A nanobody against a Flavobacteriaceae PKD domain-containing protein

The surface this nanobody covers is a largely hydrophobic helical stretch and a neighbouring strand on its target, a PKD domain-containing protein from Flavobacteriaceae. Nothing here is measured in a lab: the structures are predicted, and each effect is judged by a computed score for the interface.

Target sequence: MVIFSCSEDDANSFFDCLGESSVTHIRHEPNSENSLRVELEIEYNGEYSVSRVNWKYGDGNEGTGLTTNHTYSSPGTYKVEATVAINEGGSNCSFTKERSISVE

Starting nanobody: QVQLVESGGGLVQAGGSLRLSCAASGLTFSSYNMGWFRQAPGKEREFVAAISTRGRTNYADSVKGRFTISRDNSKNTQYLQMNSLKPEDTAVYYCAAMDPSLLIINLGDFYWGQGTQVTVSS

In silico complex, binder last:
Amino acid sequence: MVIFSCSEDDANSFFDCLGESSVTHIRHEPNSENSLRVELEIEYNGEYSVSRVNWKYGDGNEGTGLTTNHTYSSPGTYKVEATVAINEGGSNCSFTKERSISVE
Amino acid sequence: QVQLVESGGGLVQAGGSLRLSCAASGLTFSSYNMGWFRQAPGKEREFVAAISTRGRTNYADSVKGRFTISRDNSKNTQYLQMNSLKPEDTAVYYCAAMDPSLLIINLGDFYWGQGTQVTVSS
Repeated sequence: MVIFSCSEDDANSFFDCLGESSVTHIRHEPNSENSLRVELEIEYNGEYSVSRVNWKYGDGNEGTGLTTNHTYSSPGTYKVEATVAINEGGSNCSFTKERSISVE
Repeated sequence: QVQLVESGGGLVQAGGSLRLSCAASGLTFSSYNMGWFRQAPGKEREFVAAISTRGRTNYADSVKGRFTISRDNSKNTQYLQMNSLKPEDTAVYYCAAMDPSLLIINLGDFYWGQGTQVTVSS
């Protein structure tokens, strides 16, 4: 009995999570007062909720939150990574998004 | 050594069709979720379609109703039938093998093919 539920739930969970990743994006804007500072946001266009975001800014520094900001020590192109967790009603879904961001 | 080899790409006029194939070796094919991703110049690699070990399918909204993914475990091969092609479908298409036990979906943890170019002209 349990086997039927578990098998179908596992397949749905994985593909639902892949779908959530596909509607989740890193957005960024430069800070108008400091060109080395970026404002970062997770845009999530799905039907669940984002429960956690962990950021790696590409310079060894890290942050958390749906929105965050970071000031780089020098101009350059940095690979920003966000690990996003979606959790609503018993579905566990985590994925990583990345984006190269240039600061001047 | 795992190897994924795509074929079937090419140049086609808008409204046309192509069928992509991905032959897999070096893994237990029936134990992997399989998928297609695509990447256009200057854009991030994006999800197109996936098919589970049990045959359940999932599609990106931009391709639903036009693309059909399938798999043949006896041939260690998955397929993407692409109909009603549009210029915006132009991209390199990548085969992916995805371990269903992964806890965090990270594209870097998938097995990838080398890609096949699909070009849709108007």

Residues are numbered sequentially along each chain, with no antibody numbering scheme. At the start, the binder's CDR2 gathers around target Phe15, framework residues cover target Leu18, and CDR3 lies along the target strand from Ser94 to Thr96. Each trial makes one or more swaps in the baseline, the best design so far.

1. What does G108R do in CDR3, where the binder's Gly108 has no steady contact with the target? The variant is superior by the score and becomes the baseline. Arg108 forms salt bridges with target Glu81 and Glu98 and packs against the latter. Target Lys79, also positive, is close by, but pairing with the acidic side chains appears to outweigh any repulsion.

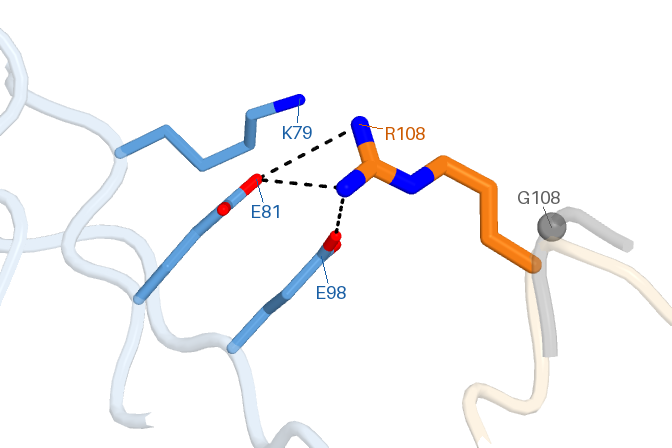
G108R is shown with target Lys79, Glu81 and Glu98; in the close-ups the old side chain is gray, the new one orange and the target's residues blue. The close-ups each come from a single predicted structure, whose polar contacts are dashed; a bond that most other predictions lack is treated as absent in the text.

2. How does I104K fare, given that Ile104 in the binder's CDR3 rests on target Thr83, Ser94 and Phe95? It is far inferior by the score and is set aside. The model cannot place the binder with confidence, so there are no new contacts to read. A flexible, charged lysine is probably a poor substitute for a compact hydrophobic group against this strand.

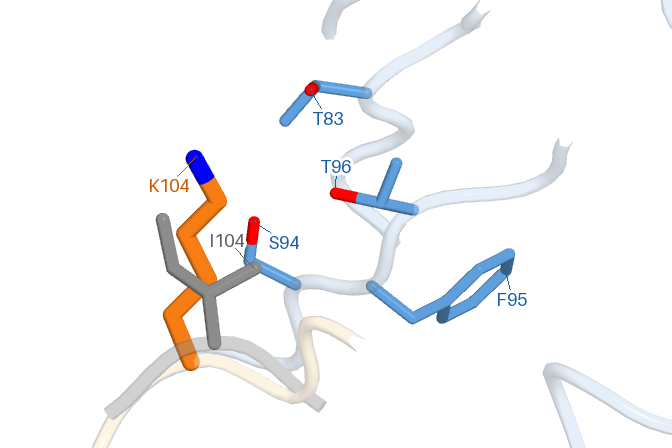
I104K is shown with target Thr83, Ser94, Phe95 and Thr96.

3. What comes of I105V? The binder's Ile105 packs against target Phe14, Cys17, Leu18 and Phe95, while its backbone hydrogen-bonds to the backbone of Ser94 and Thr96. By the score, the variant is far inferior, with no reliable pose, and Ile105 stays. Valine is shorter by a carbon, which in this baseline may leave the space between helix and strand underfilled.

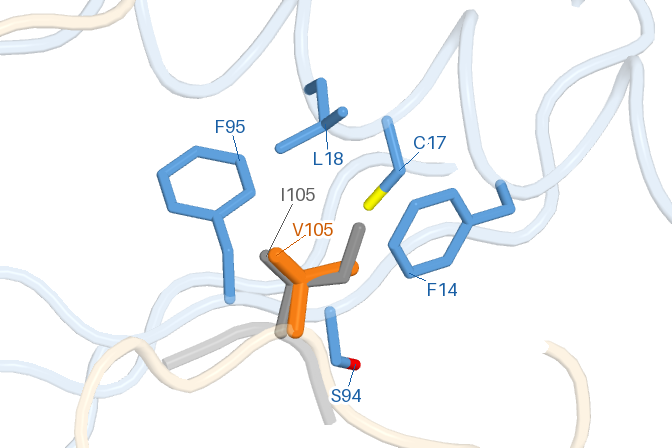
I105V is shown with target Phe14, Cys17, Leu18, Ser94 and Phe95.

4. Does L103Q matter, when the binder's Leu103 only grazes target Ser94? The variant is about level with the baseline by the score and is not kept. Gln103 grazes the same serine. This CDR3 side chain seems to lie at the fringe, where polar and hydrophobic groups serve about equally.

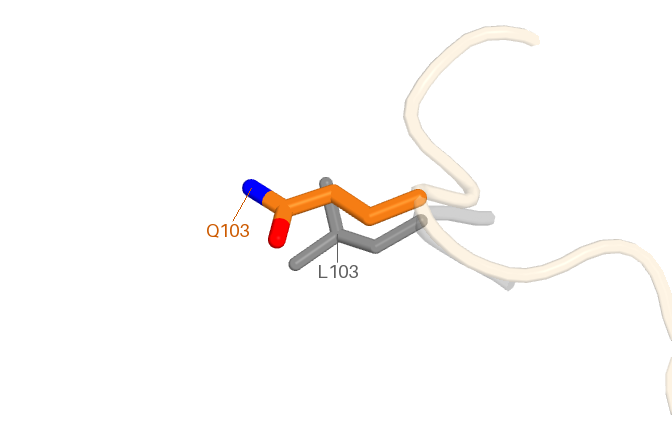
L103Q is shown, with no target residue near enough to draw.

5. What happens with S52I in CDR2, where the binder's small Ser52 sits against target Phe15? The result is inferior by the score, so serine remains. Ile52 touches target Ala11 as well as Phe15, but other contacts shift. Binder Arg56 reaches Phe15 while Asn33 loses it, Ile104 leaves target Phe95, and binder Glu44 trades a hydrogen bond to target His25 for a salt bridge with Lys97. The added bulk may nudge the binder out of its seat.

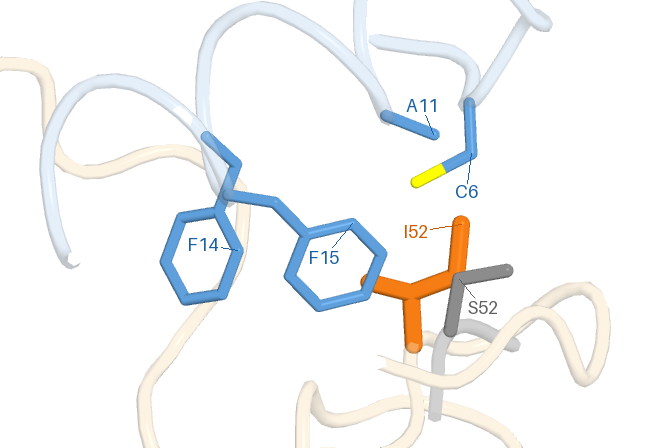
S52I is shown with target Cys6, Ala11, Phe14 and Phe15.

6. And S52R, which replaces that same serine beside target Phe15 with a long, charged side chain? This one is far inferior by the score and is dropped. No dependable complex is predicted. Together with the isoleucine result, this suggests there is little spare room at position 52.

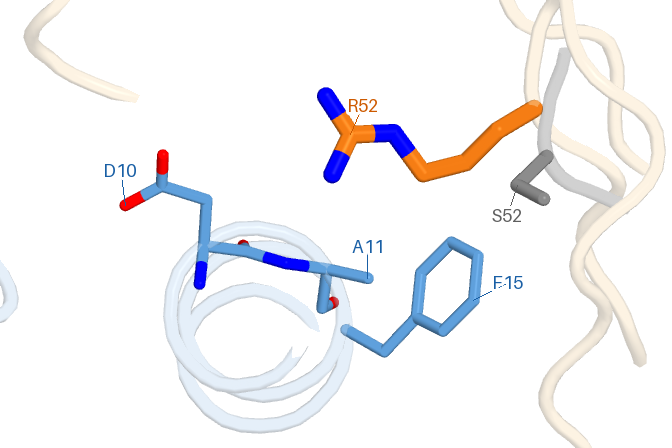
S52R is shown with target Asp10, Ala11 and Phe15.

7. How does the binder respond to P100W/I105S/R108M, all in CDR3? Pro100 just brushes target Phe14, Ile105 sits between helix and strand, and Arg108 pairs with target Glu81 and Glu98. The combination proves far inferior by the score, gives no trustworthy pose and is discarded. Lost hydrophobic packing, lost charge or a loop reshaped by tryptophan could each contribute, and the trial cannot separate them.

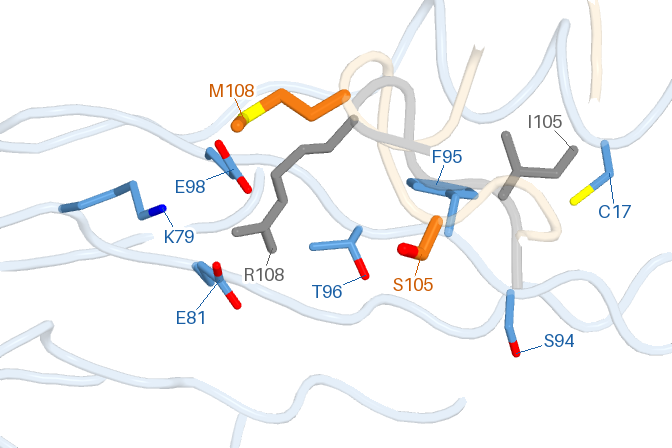
I105S and R108M, laid onto the earlier design's pose, are shown with target Cys17, Lys79, Glu81, Ser94, Phe95, Thr96 and Glu98.

8. What about A50S/P100L/I104D? The binder's Ala50 lies against target Phe15, Pro100 has only slight contact with Phe14, and Ile104 covers Thr83, Ser94 and Phe95. By the score the variant is far inferior, and with its placement uncertain, the baseline stands. A charge at 104 is a plausible cause, as with lysine, though the other two swaps may share the blame.

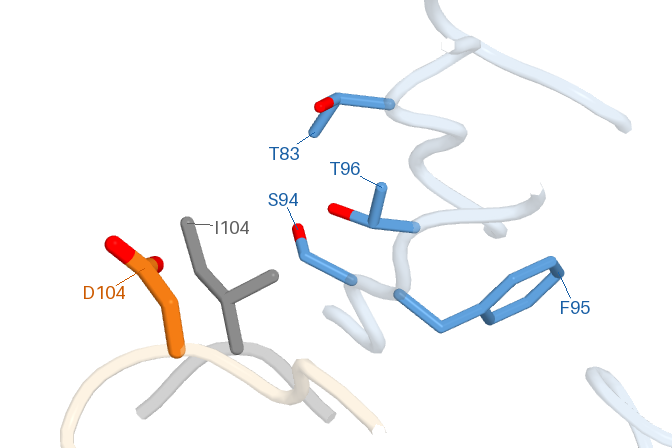
I104D, laid onto the earlier design's pose, is shown with target Thr83, Ser94, Phe95 and Thr96.

9. Where does I104F lead, putting an aromatic ring in place of the binder isoleucine on target Thr83, Ser94 and Phe95? It is far inferior by the score, with no convincing pose, and is not adopted. Hydrophobicity alone is evidently not enough. Since lysine also fares badly, the site may need isoleucine's size and branched shape, which also suits an extended backbone.

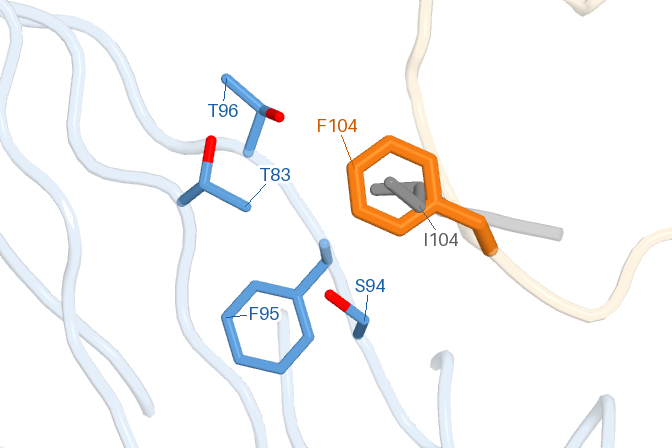
I104F is shown with target Thr83, Ser94, Phe95 and Thr96.

10. What is the effect of S52N/M98I/R108S? In the baseline, binder Ser52 touches target Phe15, Met98 touches Phe14, and Arg108 makes its salt bridges to Glu81 and Glu98. The trio is far inferior by the score and is left behind, as the model settles on no clear pose. Crowding at 52 and losing the charge at 108 both fit earlier trials, but no swap is isolated here.

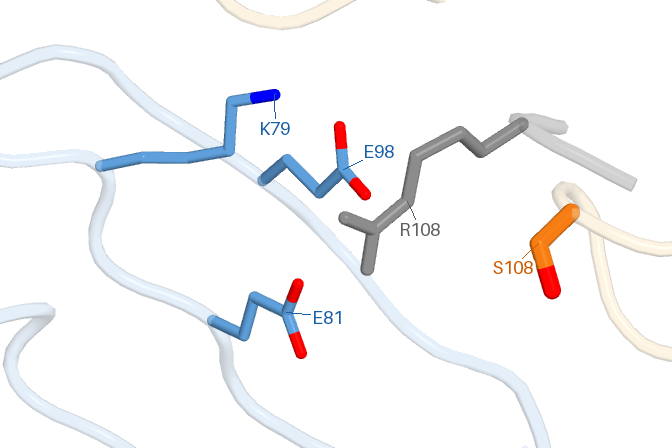
R108S is shown with target Lys79, Glu81 and Glu98.

11. How does N58T/D99Y/F110L turn out? The binder's Asn58 lies against target Phe15, Asp99 skims Phe14, and Phe110 packs against Phe14 and Leu18. The score marks the variant as far inferior, and it is not carried forward. Without a reliable pose, the cause stays open, although thinner cover over the target's hydrophobic helix is one possibility.

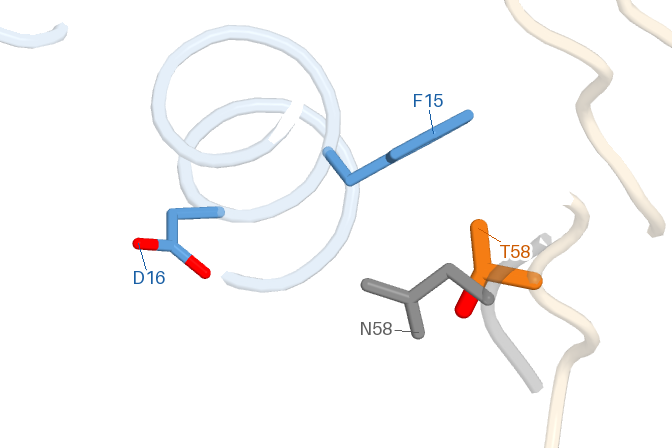
N58T is shown with target Phe15 and Asp16.

12. What follows from R56L/M98F/I105V? Binder Arg56 packs against and hydrogen-bonds to target Asn12, Met98 touches Phe14, and Ile105 contacts Phe14, Cys17, Leu18 and Phe95. The variant is far superior by the score, and all three swaps enter the baseline. Leu56 lies along target Glu8, Ala11 and Asn12, Phe98 reaches both Phe14 and Phe15, and Val105 keeps isoleucine's contacts, including the backbone hydrogen bonds. Elsewhere, binder Glu44 gains a salt bridge with target Lys97, Asn58 a hydrogen bond to Asp16, and Phe47 a backbone hydrogen bond to Ser22. Valine alone was far inferior in trial 3, so its effect depends on its company. Perhaps the larger ring at 98 makes up for the smaller side chain at 105, but neither Phe98 nor Leu56 can be credited alone.

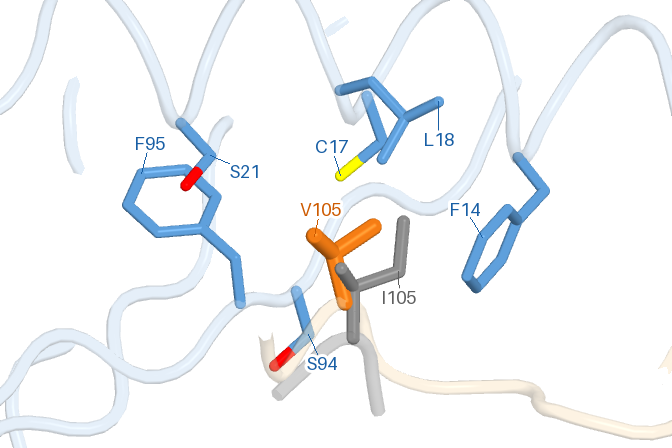
I105V is shown with target Phe14, Cys17, Leu18, Ser21, Ser94 and Phe95.

13. What does T57D bring to CDR2, where the binder's Thr57 makes no lasting contact with the target? By the score it is superior, and Asp57 joins the baseline. The aspartate makes no lasting contact either, and neighbouring Leu56 loses touch with target Ala11. The contacts do not explain the gain.

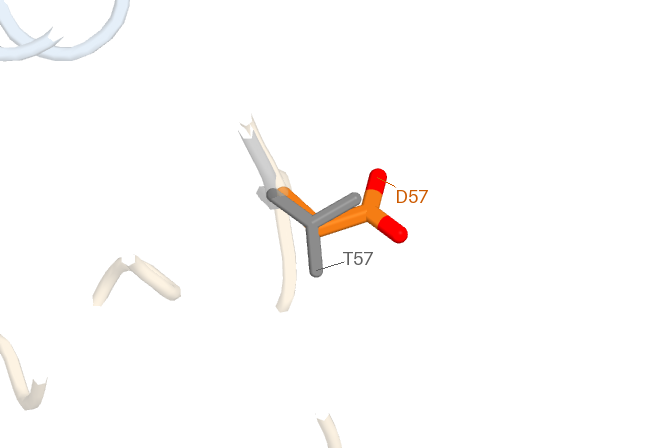
T57D is shown, with no target residue within drawing range.

14. What becomes of the design with I51T, when the binder's Ile51 hardly touches target Phe15? It is far inferior by the score, and isoleucine is retained. Thr51 is just as marginal a contact, while binder Leu56 loses target Phe15 and regains Ala11. This isoleucine usually points into a nanobody's core, so a smaller, polar residue may weaken the support for CDR2, though the contacts alone do not account for so large a drop.

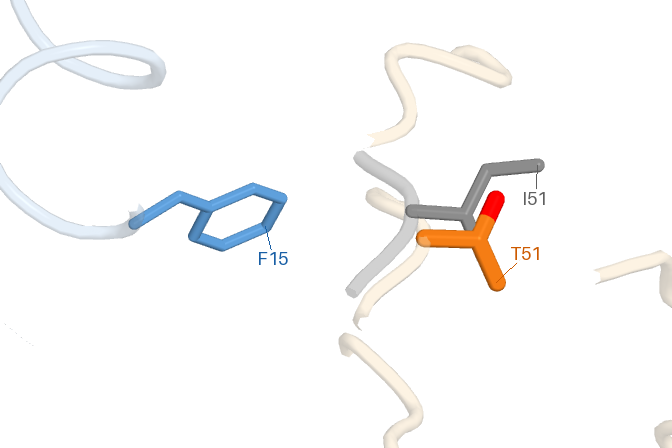
I51T is shown with target Phe15.

15. What does R108N do, exchanging the binder arginine that pairs with target Glu81 and Glu98 for a neutral amide? The outcome is far inferior by the score, so Arg108 stays. Asn108 hydrogen-bonds to Glu98, but the salt bridges are gone. Binder Glu44 also loses its hydrogen bond to target His25, Ile104 leaves Phe95, and Leu56 slips from Phe15 to Ala11. In line with trial 1, this patch seems to reward reach and positive charge.

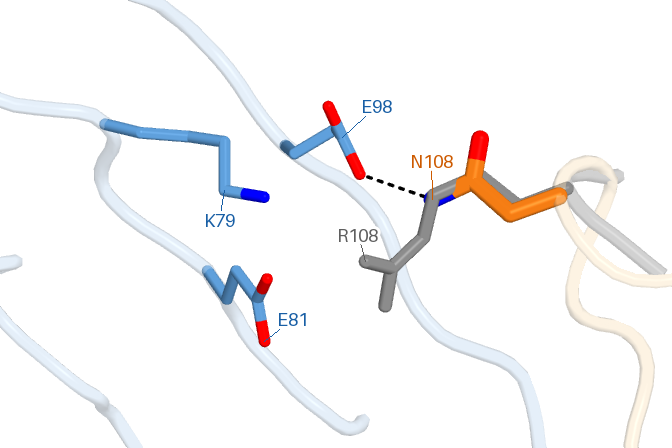
R108N is shown with target Lys79, Glu81 and Glu98.

16. How does F98L compare, with leucine replacing the binder ring that packs against target Phe14 and Phe15? It is far inferior by the score, has no secure pose and is not kept. Leucine probably cannot span both target rings. Methionine served here in earlier baselines, but alongside Ile105, so the ring may matter especially once 105 is valine.

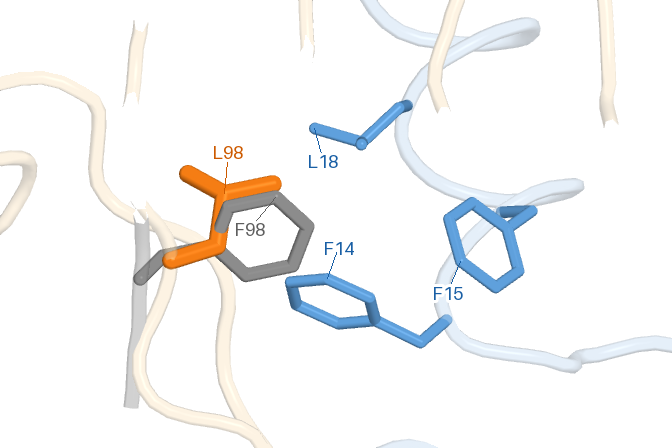
F98L is shown with target Phe14, Phe15 and Leu18.

The best design overall is that of trial 13, carrying R56L/T57D/M98F/I105V/G108R. It is far superior to the start by the score, and its interface is predicted with confidence.

Final nanobody: QVQLVESGGGLVQAGGSLRLSCAASGLTFSSYNMGWFRQAPGKEREFVAAISTRGLDNYADSVKGRFTISRDNSKNTQYLQMNSLKPEDTAVYYCAAFDPSLLIVNLRDFYWGQGTQVTVSS

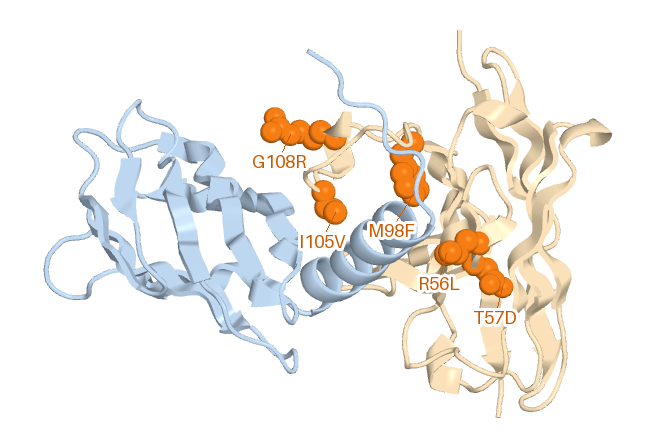
The whole final complex has the target in pale blue, the binder in pale orange and the side chains that differ from the start as orange spheres.

For this target, the predictions favor close hydrophobic cover over Phe14, Phe15 and Leu18. On the binder, that means an aromatic ring at 98, in company with Leu56 and Val105, and with Phe37, Phe47 and Phe110 around target Leu18. Along the target strand, they favor isoleucine at 104 and a branched hydrophobic residue at 105 whose backbone pairs with Ser94 and Thr96. They also favor arginine at 108, facing target Glu81 and Glu98, a small residue at 52, isoleucine at 51 and, for unclear reasons, aspartate at 57. Position 103 tolerates glutamine.

The predictions weigh against bulk at 52, a charge or ring at 104, a short neutral side chain at 108, threonine at 51 and leucine at 98. Trimming 105 to valine is favored only together with the swaps at 56 and 98.